# Antibody Fv variants against a PadR domain protein

The target is the transcription regulator PadR N-terminal domain-containing protein from Eubacteriales.

Target sequence: MESRFAQQLKKGVLDMVVLRLICERDTYGYELLQELEKKGESFFRLKEGTLYPVLYRLEDNGLIRASWKTGEGRVSPKKYYQITEDGKRVLEEYQEIWERFSACVDRLCGEEGK

Starting Fv, with each chain numbered sequentially: VH: QVQLQESGPGLVKPSETLSLTCTVSGFSVTGQKWHWVRQAPGKGLEWLGVIQSGLKPKYNTPFTSRLTISVDTSKNQFSLKLSSVTAADTAVYYCARYARGAFDHWGQGTLVTVSS VL: EIVLTQSPDFQSVTPKEKVTITCRASQSVTDLFHWYQQKPDQSPKLLIKHISYLESGIPSRFSGSGSGTDFTLTINSLEAEDAATYYCQQIENSPATFGQGTKLEIK

All structures and binding outcomes described here come from computational prediction and have not been measured.

## CDR-L1 and the surrounding loops

In round 1, light D31I/Y53T ranks better than the starting design. In CDR-L1, light D31 forms salt bridges with target R100 and R107, whereas isoleucine rests against both arginines and the intervening A103 and C104. This helical patch may suit a nonpolar side chain despite its flanking charges. In CDR-L2, light T53 keeps the tyrosine's contact with target E111 but not R107. Both edits enter the incumbent, their separate effects unknown.

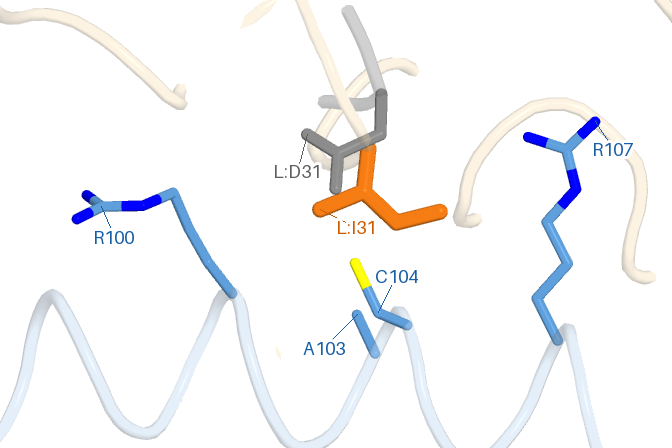
Light D31I is shown with target R100, A103, C104 and R107, with the old side chain gray, the new one orange and target residues blue. The close-ups each come from a single predicted structure, whose polar contacts are dashed; a bond that most other predictions lack is treated as absent in the text.

Round 2 combines heavy T30Y with light I31F/H50W and underperforms in silico. Heavy Y30 extends beyond target E24 to L21 and K39, while light W50 meets target A103 as the histidine does. Light F31 loses target R107, and light L32 and E92 stop packing against target R100. The bulkier rings may unsettle neighbouring contacts, and none is kept.

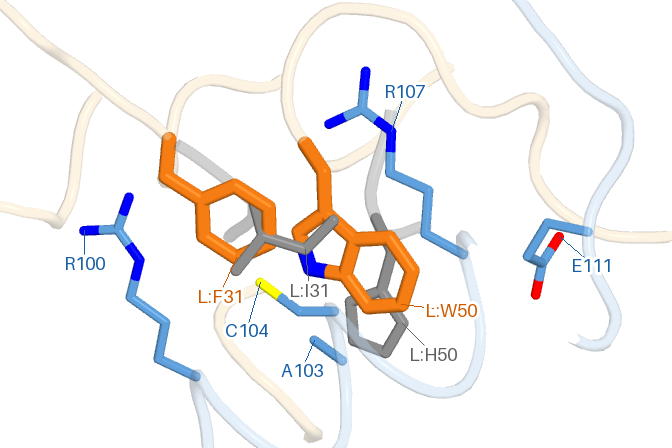
Light I31F/H50W is shown beside target R100, A103, C104, R107 and E111.

## CDR-H3, CDR-H1 and CDR-L3

With heavy Y98H/R100H and light E92L in round 3, predicted binding is improved. Heavy H98 preserves the tyrosine's hydrogen bond and packing with target E99. Heavy H100 gives up the salt bridge to target D106, and light L92 lacks the glutamate's contact with target R100. Light T30 now lies against that arginine, and light L32 shifts to target E99. These contacts do not readily explain the gain. All three edits carry forward.

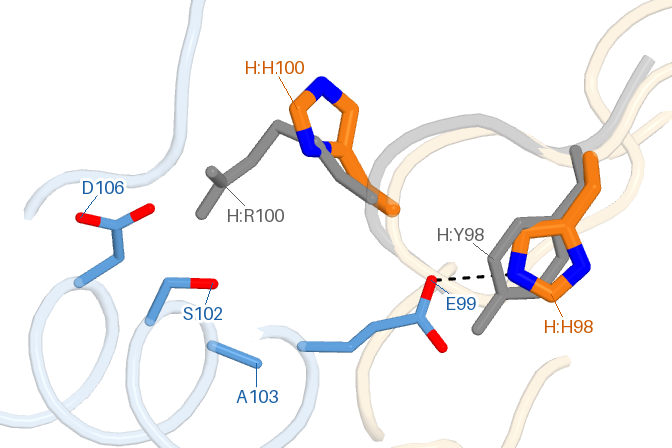
Heavy Y98H/R100H is shown with target E99, S102, A103 and D106.

Round 4, heavy T30S/H100R with light P95R, is superior by the score and becomes the incumbent. Heavy S30 hydrogen-bonds to target E24, where threonine only packs. The restored heavy R100 regains its salt bridge with target D106 and hydrogen-bonds to target S102. Light R95 makes no lasting contact, although the nearby light N93 backbone now bonds to target E96, and light I31 and L32 return to target R100. The added polar pairings plausibly help, but no edit is isolated.

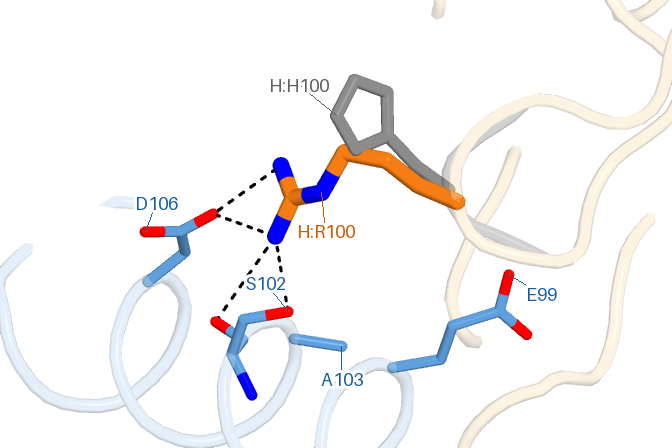
Heavy H100R is shown with target E99, S102, A103 and D106.

In round 5, heavy S30F/K58R/G101L ranks far worse. Heavy F30 trades the hydrogen bond to target E24 for packing against L21, E24 and K39. Heavy L101 likewise replaces glycine's backbone bond to target E99 with packing, while heavy H98 and light L32 no longer pack there. Heavy R58 gains a salt bridge with target E92, but crowding around target E99 may outweigh it. The incumbent stands.

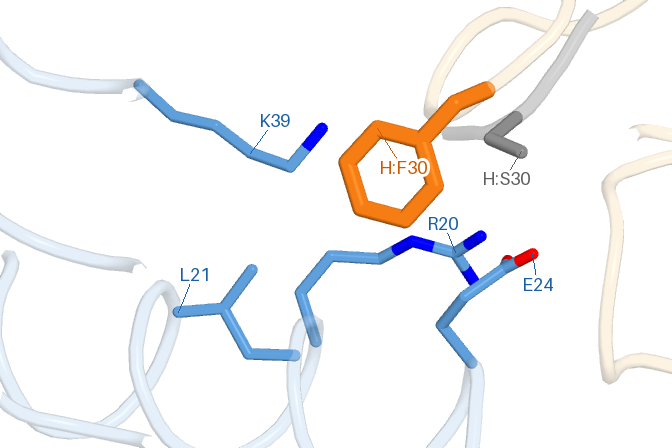
Heavy S30F is shown near target R20, L21, E24 and K39.

Heavy K58R with light L92S/S94G, in round 6, is expected to hurt binding. Heavy R58 again pairs with target E92, which lysine only grazes. Light G94 turns a marginal contact with target E96 into a backbone hydrogen bond, and light S92 stays as peripheral as the leucine. The contacts leave the decline unexplained, and the edits are dropped.

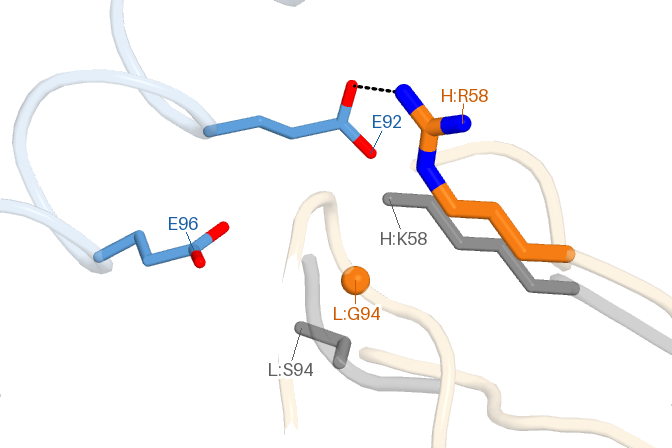
Heavy K58R and light S94G are shown with target E92 and E96.

## CDR-H2 and the light-chain loops

Round 7 introduces heavy K33H/L55E/R100S, and predicted binding is greatly reduced. The variant cannot be placed reliably on the target, so its contacts are unknown. In the incumbent, heavy K33 is marginal, heavy L55 nestles against target C23, K88 and E92, and heavy R100 pairs with target D106. Glutamate could be repelled by target E92, and serine cannot form the arginine's salt bridge.

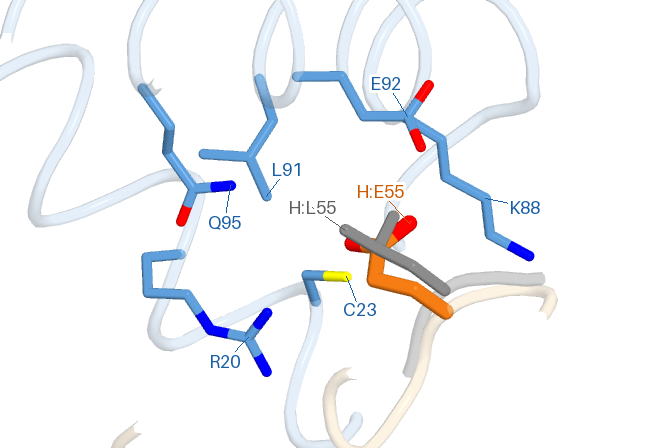
Heavy L55E, laid onto the incumbent's pose, is shown with target R20, C23, K88, L91, E92 and Q95.

In round 8, light T53S/N93D leaves predicted binding essentially unchanged. Light S53 loses only a faint contact with target E111. Light D93 keeps the backbone bond to target E96, which needs no particular side chain, while bringing a like charge close to it. Heavy G101 also loses its bond to target E99. These changes appear tolerable together, but the incumbent is retained.

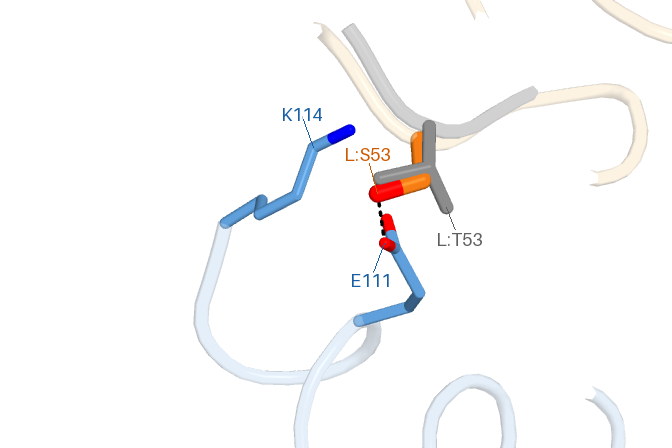
Light T53S is shown near target E111 and K114.

Round 9, heavy S53V with light I31D/S52L, is inferior by the score. Heavy V53 keeps the backbone bond to target R20 but has no hydroxyl for target E24, which also loses its bond to heavy S30. Light D31 exchanges isoleucine's broad packing for salt bridges with target R100 and R107, and light L52 settles more fully against the latter. The result agrees with round 1, although the losses at target E24 could also account for it.

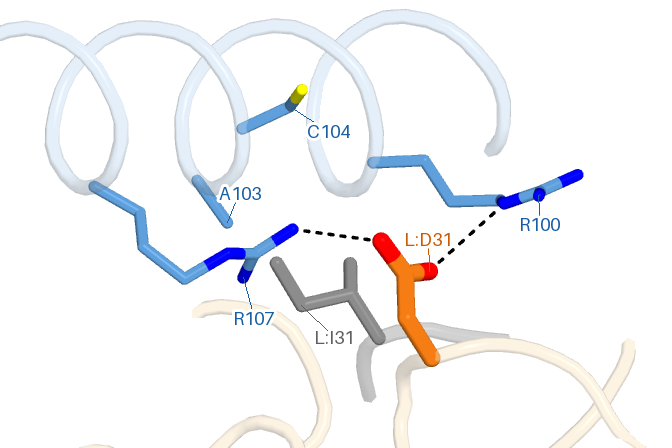
Light I31D is shown with target R100, A103, C104 and R107.

Heavy S53I with light R95P ranks worse in round 10. Heavy I53 leans against target E24 in place of serine's hydrogen bond, probably a poor exchange beside a carboxylate. Neither residue at light 95 steadily touches the target, but an indirect effect through loop shape remains possible.

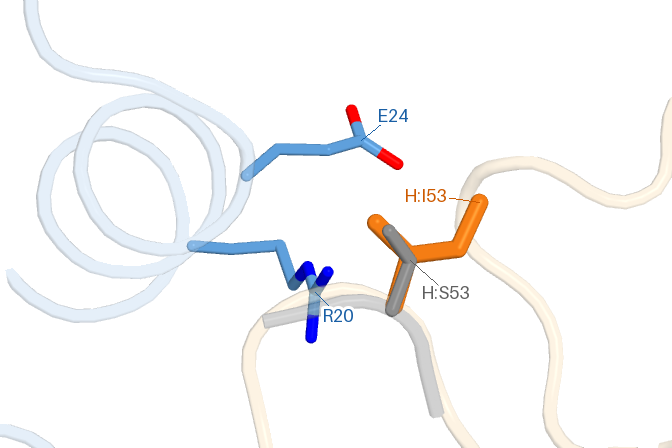
Heavy S53I is shown with target R20 and E24.

In round 11, heavy L55I/G101N with light S94N underperforms by a wide margin in silico. Heavy I55 retains target E92 but loses C23 and K88, suggesting that leucine's shape matters as well as its hydrophobicity. Heavy N101 lacks glycine's backbone bond to target E99, and light N94, like the serine, only skims the surface. The penalty cannot be assigned to one edit.

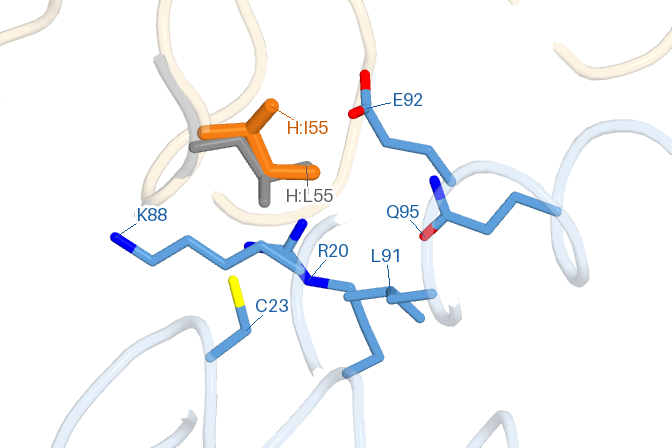
Heavy L55I is shown among target R20, C23, K88, L91, E92 and Q95.

Round 12, light T30D/L32I/S52G, ranks about level with the incumbent and is not adopted. Light D30 adds a salt bridge to the existing packing against target R100, while light I31 loses that arginine. Light I32 covers target E99 and R100 as leucine does, and light 52 remains peripheral. The gain and loss may offset each other.

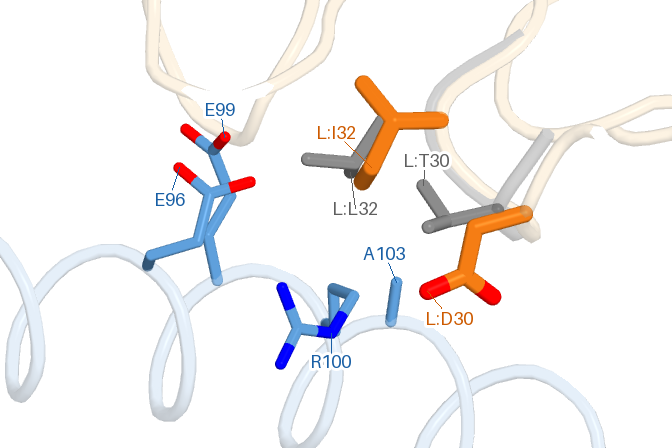
Light T30D/L32I is shown with target E96, E99, R100 and A103.

Heavy S53T/R100K, in round 13, is expected to make little difference. Threonine retains a hydroxyl and reproduces serine's bonds to target R20 and E24. Heavy K100 only brushes target E99 and D106, so the arginine's bonds to target S102 and D106 appear dispensable in this setting. The incumbent stays.

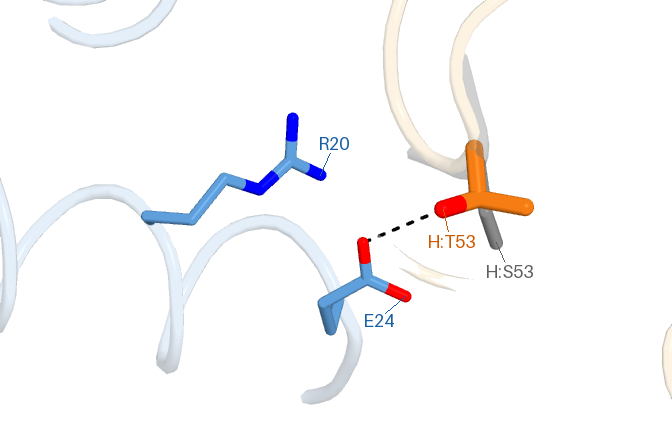
Heavy S53T is shown with target R20 and E24.

## Loops facing target E24, E92 and E96

In round 14, heavy G31N with light I91T/S94D is far inferior by the score. Heavy N31 loses glycine's faint contacts with target R20 and E24, and light 91 has no stable contact before or after. Light D94 replaces a marginal serine with a negative charge near target E96 and E99, and light N93 loses its bond to the former. Repulsion is a plausible cause, though the other edits could alter loop shape.

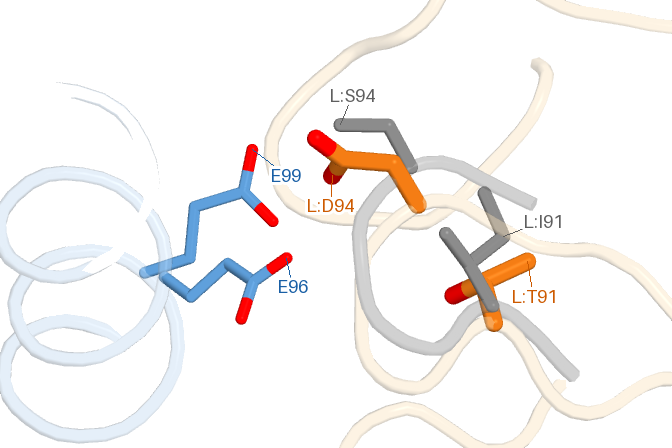
Light I91T/S94D is shown near target E96 and E99.

Round 15 brings heavy S53D/L55Q/K58H, and predicted binding is sharply reduced. Heavy D53 puts an acid where serine bonds to target E24. That bond disappears, as do those from heavy S30 to target E24 and heavy Q52 to target Q95. Heavy Q55 keeps leucine's partners and bonds to the target K88 backbone, while heavy H58 bonds to target E92. The new bonds apparently fail to compensate.

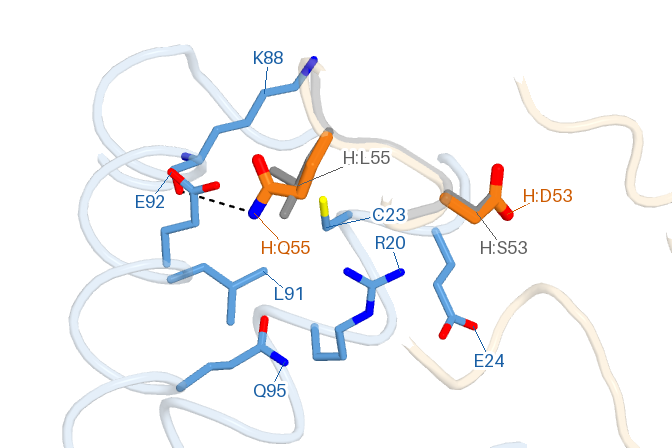
Heavy S53D/L55Q is shown with target R20, C23, E24, K88, E92 and Q95.

Heavy G31Y/S53N/L55Q ranks far worse in round 16. Heavy Y31 reaches target K39, which glycine does not, and heavy Q55 again bonds to the target K88 backbone. Neither heavy N53 nor heavy S30 bonds to target E24, so that loss does not require an added negative charge. Placing a polar amide in leucine's site may carry a further cost.

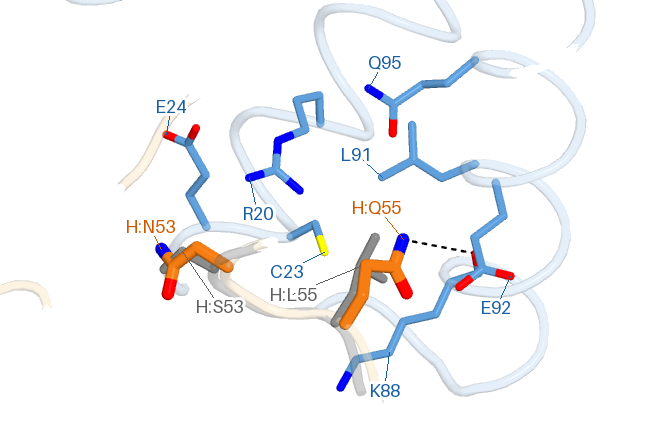
Heavy S53N/L55Q is shown with target R20, C23, E24, K88, E92 and Q95.

In round 17, heavy S53N with light L32R/I91L underperforms in silico. Light R32 forms salt bridges with target E96 and E99 but gives up leucine's contact with target R100, and light L91 stays off the interface. Heavy 30 and 53 again lose their bonds to target E24. The decline is milder than in round 16, consistent with a benefit from keeping heavy L55, although other edits differ too.

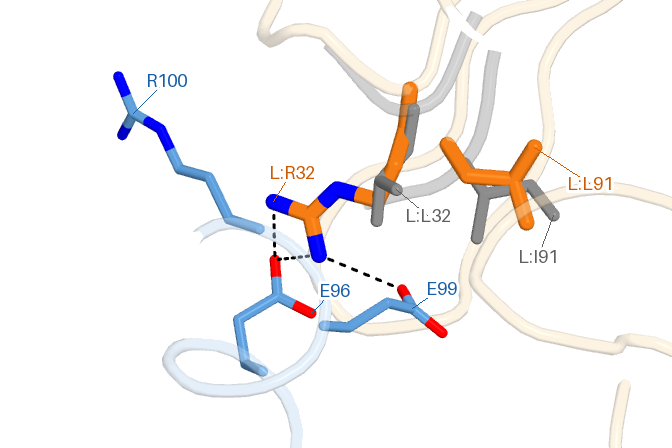
Light L32R/I91L is shown with target E96, E99 and R100.

## The whole interface

The best design is the incumbent from round 4, which differs from the start by heavy T30S/Y98H and light D31I/Y53T/E92L/P95R. It ranks far better than the start, and its interface is predicted with confidence.

Final sequence: VH: QVQLQESGPGLVKPSETLSLTCTVSGFSVSGQKWHWVRQAPGKGLEWLGVIQSGLKPKYNTPFTSRLTISVDTSKNQFSLKLSSVTAADTAVYYCARHARGAFDHWGQGTLVTVSS VL: EIVLTQSPDFQSVTPKEKVTITCRASQSVTILFHWYQQKPDQSPKLLIKHISTLESGIPSRFSGSGSGTDFTLTINSLEAEDAATYYCQQILNSRATFGQGTKLEIK

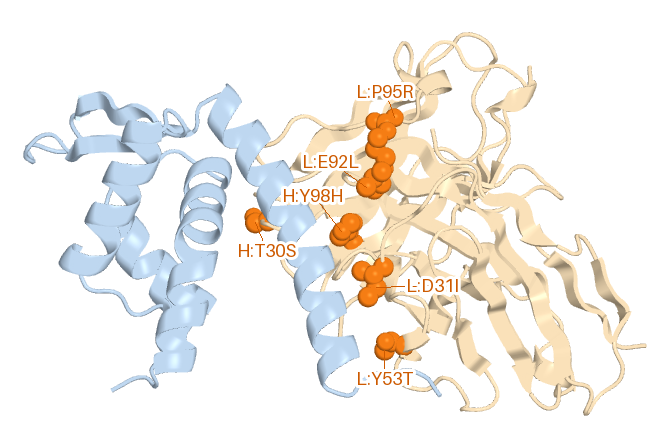
The final complex is shown with the target pale blue, the binder pale orange and side chains that differ from the start as orange spheres.

Because every round combines edits, preferences at single positions are inferences. On the heavy chain, the predictions favor small hydroxyl side chains facing target E24, with serine at 30 and serine or threonine at 53. They also favor leucine at heavy 55, against target C23, K88 and E92, and glycine at heavy 101, which joins heavy H98 at target E99. Heavy Q52 contacts target R20 and Q95. Heavy R100 reaches target S102 and D106, though lysine appears acceptable.

On the light chain, the predictions favor aliphatic side chains: isoleucine at 31, across target R100, A103, C104 and R107, and leucine or isoleucine at 32. Light T30, H50 and the N93 backbone complete the contact surface.

The predictions disfavor designs with aromatics at heavy 30, no hydroxyl at heavy 53, replacements for heavy L55 or G101, or substitutions at light S94, where an acid would face target E96 and E99. Extra salt bridges, such as that from heavy R58, do not reliably improve predicted binding.